Substitutions in a minibinder against a polymerase nucleotidyl transferase domain

The target is a polymerase nucleotidyl transferase domain-containing protein from Verrucomicrobiota.

Target sequence: MKARRLIREDTLRDPRYPAHKIADQLLPYLRVLVEQFQPHRVILFGSYAYGQPNRDSDVDLLIIKELRQSPLKEAIAIRQAWWPVRKVSASLPFDLLVIDEAGHRERLEHAAGFYDRAVSEGLTLA

Starting binder: NEEEEDEKDRKVYMDILNDVIHMLKDADEDDYEVLIEYLEELLKELKKYPTPSEDFEKLIEIIEEMLKEVKEKDKEVKKKKKKKN

None of these binders has been made or tested, so every structure and binding effect is a computed prediction.

1. Consider Val12Asn, in the binder's first helix. Does it raise, lower, or preserve predicted binding relative to the parent sequence, the best design so far? Prediction: Lowers it. Both side chains only graze target Arg86 and Ser91, but in the mutant, binder Asn18 loses its hydrogen bond to the backbone of target Phe94. Asparagine is more polar than valine and a poor helix former, so it may unsettle this stretch. Val12 stays.

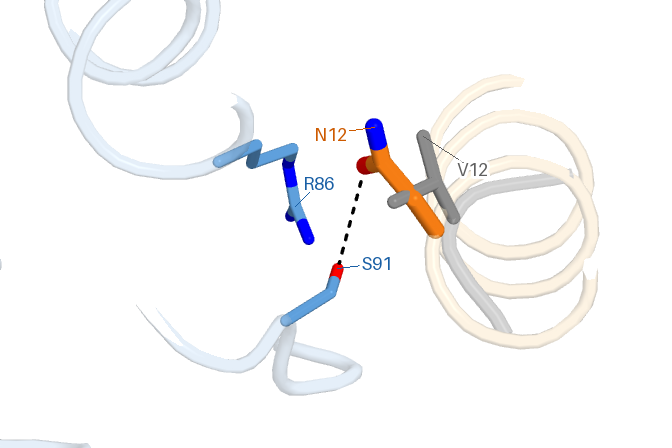
Val12Asn beside target Arg86 and Ser91, with the old side chain gray, the new one orange and target residues blue. These views use one predicted model apiece and draw its polar contacts as dashes; the description keeps to bonds found in a majority of the models.

2. May I ask whether Asp15Phe, also in the first helix, is bad news for predicted binding? Prediction: Yes, very bad news. Asp15 forms a salt bridge with target Arg86, hydrogen-bonds to Ser91 and the Leu92 backbone, and lies against Ser91, Leu92 and Pro93. The mutant cannot be placed reliably on the target, probably because a bulky, uncharged ring cannot satisfy these polar partners.

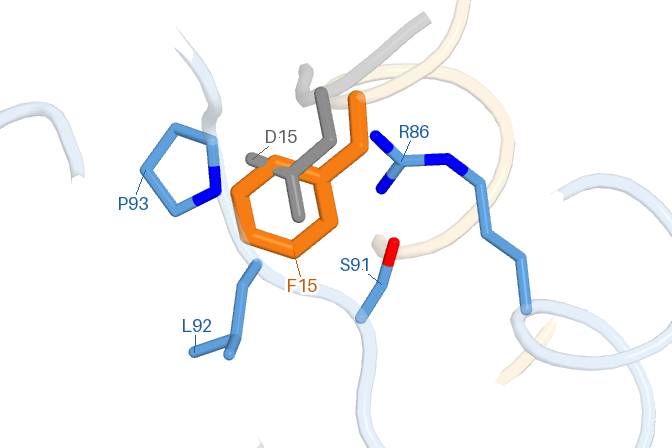
Asp15Phe with target Arg86, Ser91, Leu92 and Pro93.

3. Is modelled binding lower or higher after Asp15Ser? Prediction: Lower. Serine hydrogen-bonds to target Arg86 and Ser91, but gives up the salt bridge, the bond to the Leu92 backbone and the close fit along that loop. A small hydroxyl seems only a partial replacement for the carboxylate, and Asp15 stays.

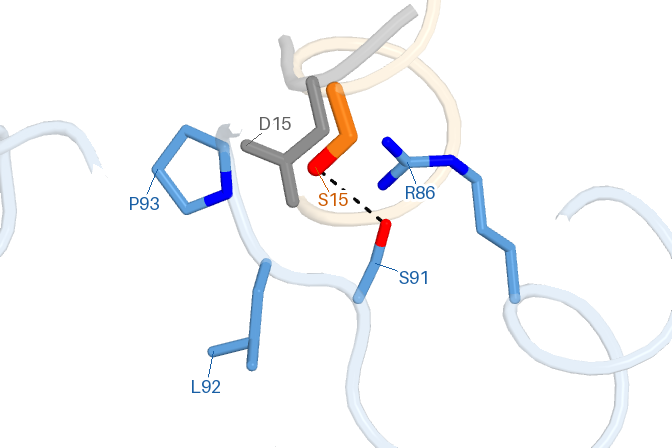
Asp15Ser with target Arg86, Ser91, Leu92 and Pro93.

4. Does Lys11Arg, in the first helix, leave the predicted affinity intact? Prediction: Yes, it is about the same. Lysine rests against target Ser91, whereas arginine only brushes Ser91 and Arg55. Both are long and positively charged, which may explain why the exchange matters little here. The parent sequence keeps Lys11.

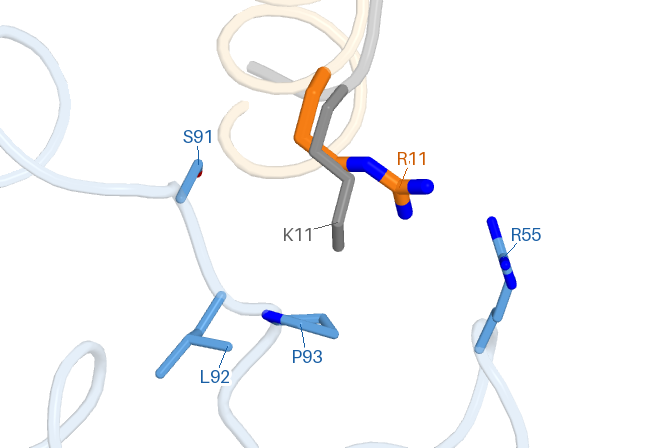
Lys11Arg with target Arg55, Ser91, Leu92 and Pro93.

5. I'd welcome your opinion on whether Asp15Glu pushes the computed affinity up or down. Prediction: Down, by a large margin. The charge is conserved, yet no dependable arrangement of the complex emerges. The extra methylene presumably carries the carboxylate past the spot where aspartate meets target Arg86, Ser91 and the Leu92 backbone together. The substitution is dropped.

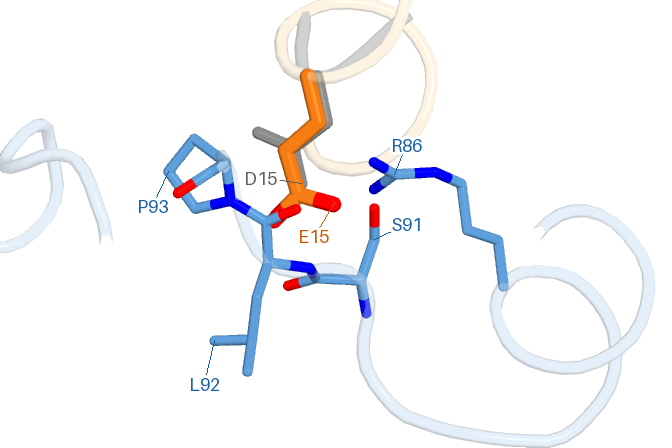
Asp15Glu overlaid on the parent complex, with target Arg86, Ser91, Leu92 and Pro93.

6. Could you tell me how predicted binding shifts, if at all, with Asp31Glu, in the loop between the binder's first two helices? Prediction: It shifts sharply upward. Both residues lie against target Leu72, while nearby binder Val34 gains contact with Leu72 and loses it with Ile76. The longer side chain may let this end of the binder settle better around Leu72, though such modest changes hardly explain the size of the gain. This mutant becomes the parent sequence.

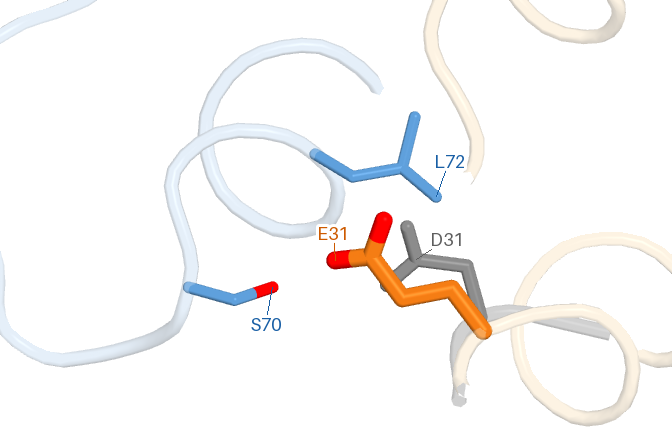
Asp31Glu with target Ser70 and Leu72.

7. Consider Lys11Arg again, now alongside Glu31. Does it raise, lower, or preserve modelled binding? Prediction: Lowers it. In this parent sequence, Lys11 only skims target Ser91, Leu92 and Pro93, and arginine brings its positive charge close to target Arg55. Repulsion is a plausible cause, although the same substitution is neutral in the starting binder, so the penalty seems to depend on exact placement. Lys11 stays.

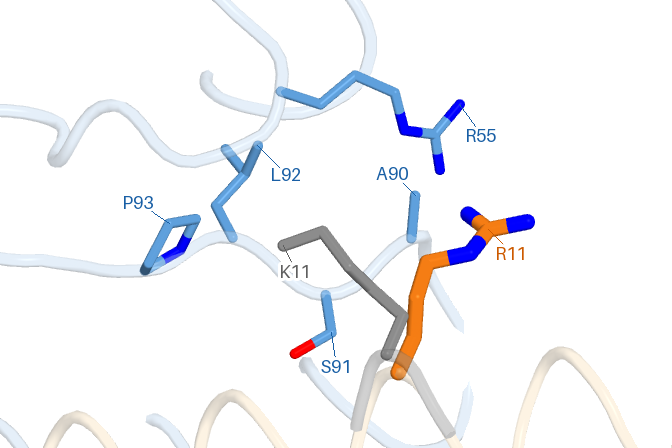
Lys11Arg with target Arg55, Ala90, Ser91, Leu92 and Pro93.

8. Would you say that Glu45Pro, in the second helix, is bad news for computed binding? Prediction: Yes, the loss is large. Glu45 lies against target Trp83 and forms a salt bridge with Lys87. Proline keeps only a faint contact with Trp83, and a new contact between binder Leu35 and target Leu72 does not compensate. Lacking a backbone amide hydrogen, proline probably also distorts the helix. It is not kept.

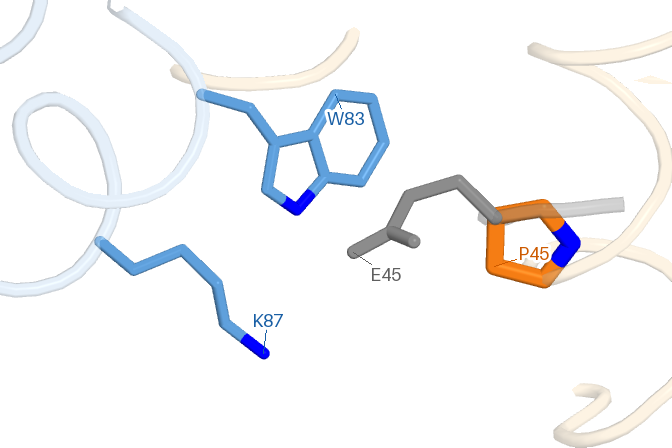
Glu45Pro with target Trp83 and Lys87.

9. Is predicted binding lower or higher after Asp15Asn? Prediction: Lower. Asparagine has nearly the shape of aspartate, still fits against target Ser91, Leu92 and Pro93, and hydrogen-bonds to the side chain and backbone of Ser91. Missing are the Arg86 salt bridge and the bond to the Leu92 backbone, which suggests that shape without charge is insufficient. Asp15 stays.

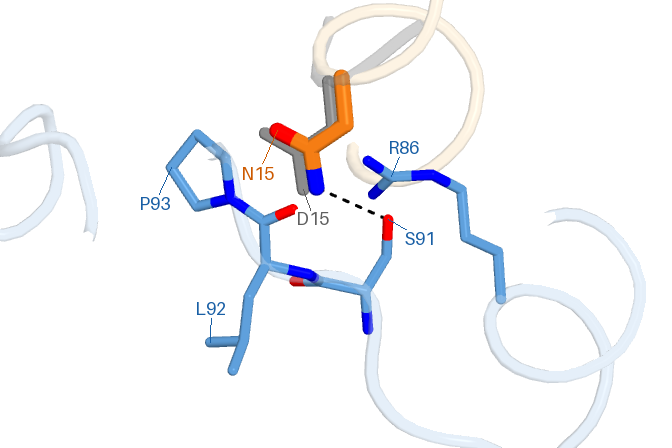
Asp15Asn with target Arg86, Ser91, Leu92 and Pro93.

10. Does Asp15Glu leave the modelled affinity intact now that the parent sequence carries Glu31? Prediction: No, it drops steeply. Once again the mutant has no trustworthy placement on the target. The network around target Arg86, Ser91 and Leu92 appears to need the short reach of aspartate as well as its charge, so Asp15 is retained.

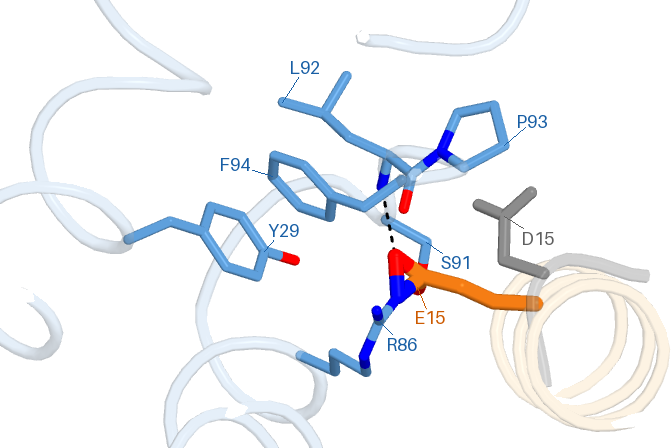
Asp15Glu with target Tyr29, Arg86, Ser91, Leu92, Pro93 and Phe94.

11. In your opinion, does Asp19Glu, in the first helix, push the predicted affinity up or down? Prediction: Down. Glutamate keeps aspartate's packing against target Arg79 and its salt bridges with Arg79 and Arg86, and adds a hydrogen bond to the Phe94 backbone. However, binder Asn18 loses its own bond to that backbone, binder His22 leaves target Asp95, and binder Met23 leaves target Leu72. The longer side chain seems to gain its bond at its neighbors' expense. Asp19 stays.

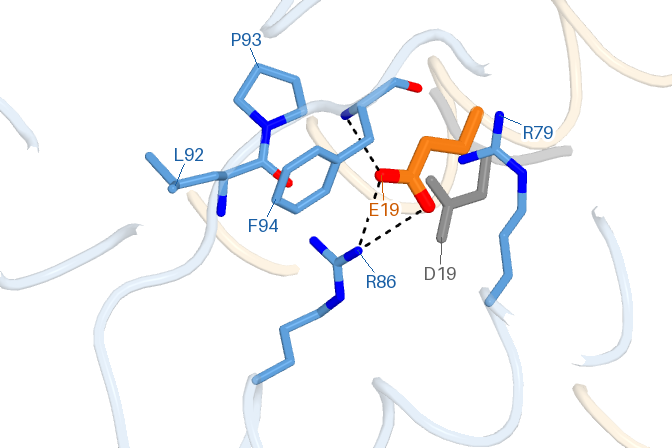
Asp19Glu with target Arg79, Arg86, Leu92, Pro93 and Phe94.

12. How does computed binding shift, if at all, with the Lys11Asn mutant? Prediction: It shifts far downward. Lysine's light contact with target Ser91, Leu92 and Pro93 shrinks to a light contact with Ser91 alone, and binder Met23 comes away from target Leu72. These changes seem too small for so large a loss. Asparagine's weaker preference for helices may contribute, and the substitution is discarded.

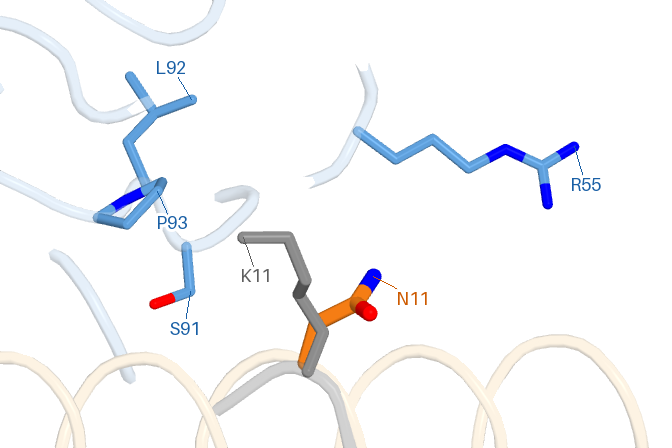
Lys11Asn with target Arg55, Ser91, Leu92 and Pro93.

13. Consider His22Lys, in the first helix. Does it raise, lower, or preserve predicted binding? Prediction: Lowers it. Histidine hydrogen-bonds to target Asp58 and sits against Asp95. Lysine keeps that packing and forms salt bridges with both aspartates, while binder Lys11 gains a hydrogen bond to the backbone of target Ser91. Against this, binder Asn18 loses its bond to target Asp58. Exposed salt bridges from a flexible side chain may be worth less than the joint hold of His22 and Asn18. His22 stays.

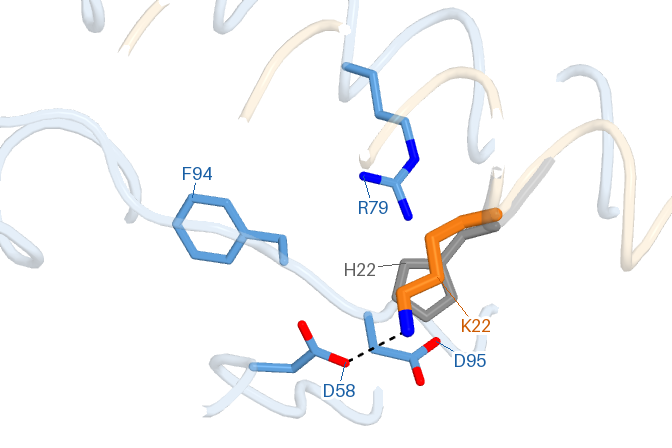
His22Lys with target Asp58, Arg79, Phe94 and Asp95.

14. May I ask whether Glu45His, in the second helix, is bad news for modelled binding? Prediction: No, it's good news. Histidine gives up the salt bridge with target Lys87 but stays against Trp83. Its flat ring may suit the tryptophan better than a carboxylate does. The result also suggests that proline's cost here comes from the helix or from lost Trp83 contact, more than from the missing charge. His45 joins Glu31 in the parent sequence.

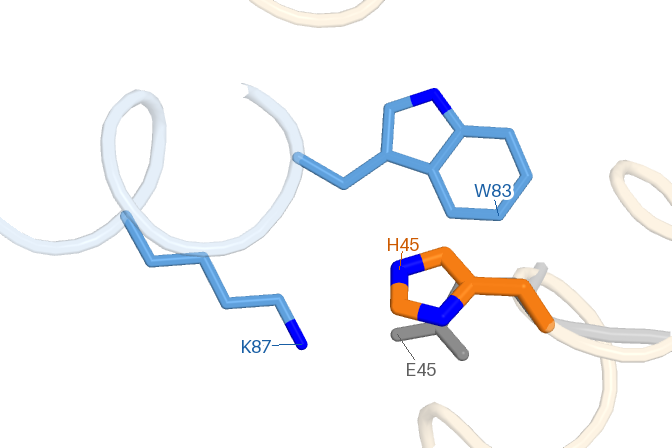
Glu45His with target Trp83 and Lys87.

15. Is computed binding lower or higher after Lys11Gly? Prediction: Lower. In the current parent sequence, Lys11 hydrogen-bonds to the backbone of target Ser91, which glycine only just reaches. Glycine also tends to loosen helices. Taken with the asparagine mutant, this suggests that the position prefers a long, helix-friendly side chain, though it does not explain why asparagine costs more. Lys11 stays.

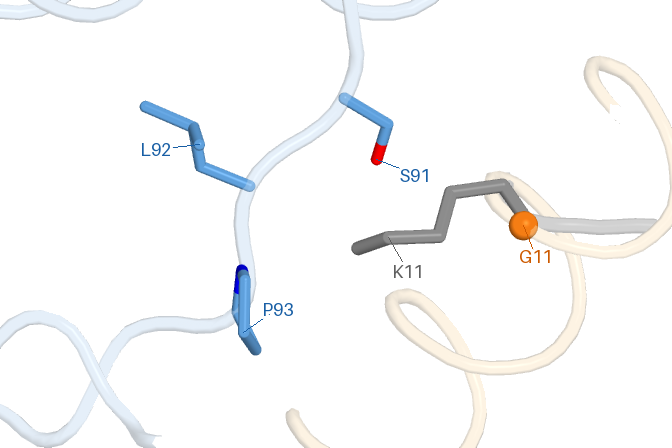
Lys11Gly with target Ser91, Leu92 and Pro93.

16. Does Leu42Ala, in the second helix, leave the predicted affinity intact? Prediction: No, it falls a long way. Both residues contact target Trp83, so the list of partners does not explain the drop. A methyl group probably covers much less of the indole ring than leucine does, and may also leave a gap between the binder's helices. Leu42 is retained.

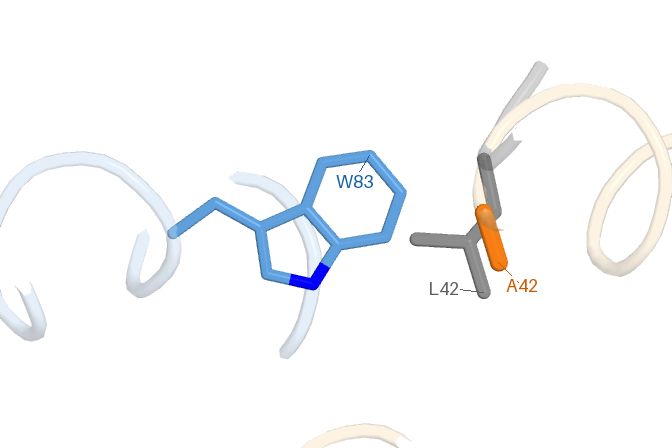
Leu42Ala with target Trp83.

17. I'd welcome your view on whether Tyr49Glu, in the loop after the second helix, pushes the modelled affinity up or down. Prediction: Neither direction, it seems. Tyrosine lies against target Lys87, and glutamate forms a salt bridge with it instead. The two ways of meeting this lysine appear roughly equivalent, and the parent sequence keeps Tyr49.

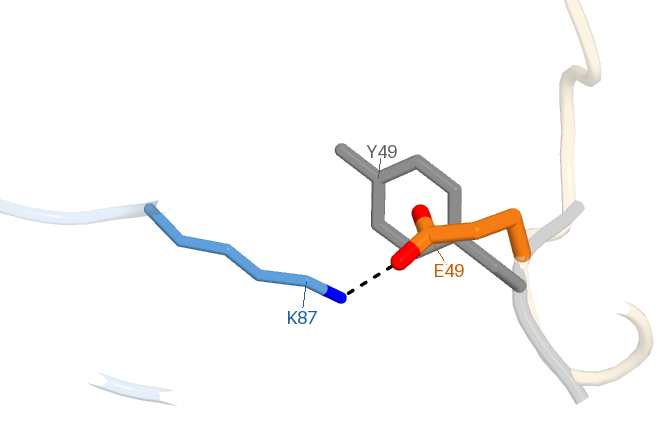
Tyr49Glu with target Lys87.

18. Could you tell me how predicted binding shifts, if at all, with Met23Ser, in the first helix? Prediction: It shifts upward. Methionine presses against target Leu72, Ile76 and Arg79, whereas serine scarcely reaches them. Lost packing does not account for a gain, but methionine may crowd this spot, and a smaller residue could let its neighbors seat better. Ser23 is carried forward with Glu31 and His45.

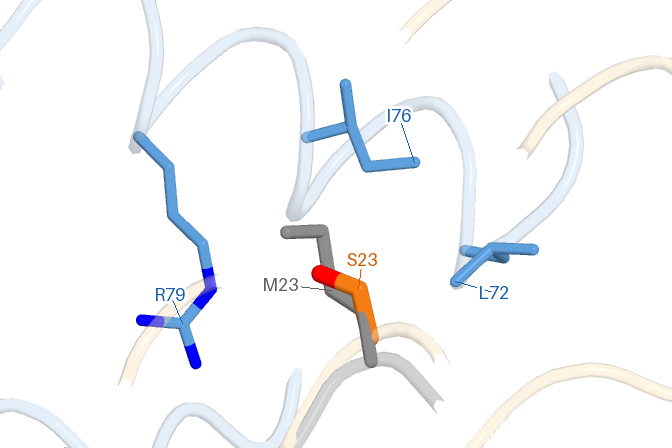
Met23Ser with target Leu72, Ile76 and Arg79.

19. Consider Asp15Asn in this updated parent sequence. Does it raise, lower, or preserve computed binding? Prediction: Lowers it greatly. The binder moves on the target, and asparagine keeps only the contact with target Pro93, losing aspartate's links to Arg86, Ser91 and Leu92. Binder Asn18 also loses its bond to the backbone of target Phe94. The loss is larger than with this substitution earlier, and again points to the carboxylate as an anchor. Asp15 stays.

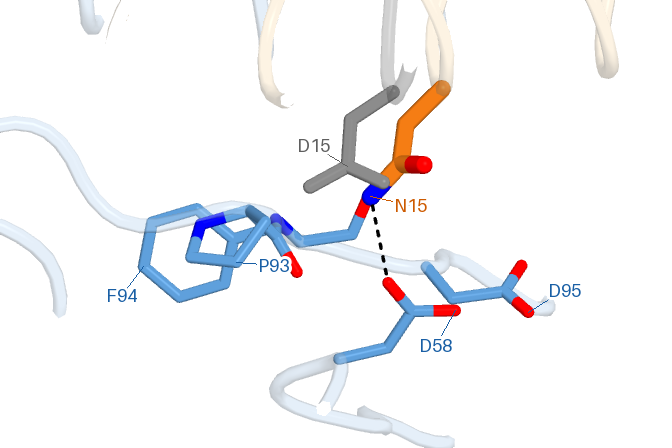
Asp15Asn with the parent binder overlaid on the mutant complex, showing target Asp58, Pro93, Phe94 and Asp95.

The best design overall is Met23Ser/Asp31Glu/Glu45His. It is predicted to bind far better than the starting binder, and its interface is modelled with confidence.

Final binder: NEEEEDEKDRKVYMDILNDVIHSLKDADEDEYEVLIEYLEELLKHLKKYPTPSEDFEKLIEIIEEMLKEVKEKDKEVKKKKKKKN

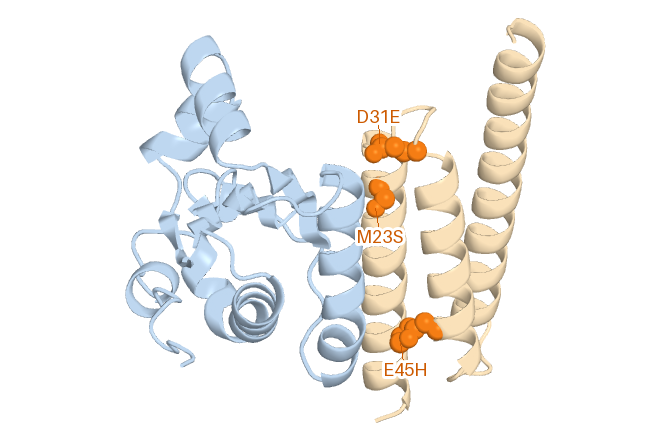
The whole final complex, with the target pale blue, the binder pale orange and the side chains that differ from the start as orange spheres.

The predictions favor a precise polar face on the binder's first helix. Position 15 needs aspartate, short and negative, to engage target Arg86 and the loop from Ser91 to Pro93; every replacement tried fares worse. Binder Asp19 pairs with target Arg79 and Arg86, binder Asn18 bonds to target Asp58 and the Phe94 backbone, and binder His22 meets target Asp58 and Asp95. Around them, the favored residues are lysine at 11, valine at 12 and a small serine at 23.

Elsewhere, the predictions favor covering the target's hydrophobic side chains. In the final model, binder Glu31 lies against target Leu72 and hydrogen-bonds to Ser70, binder Val34 meets target Leu72 and Lys73, and binder Tyr38 meets target Ile76 and Gln80. Target Trp83 is best served by a bulky leucine at binder position 42 and a histidine ring at 45.

The predictions argue against lengthening binder Asp15 or Asp19, shrinking binder Leu42, putting proline at 45, using asparagine or glycine at 11, and bringing positive charge close to target Arg55. New salt bridges to target Asp58, Asp95 or Lys87 bring no predicted gain in these mutants, so preserving the existing fit appears to matter more than adding charge pairs.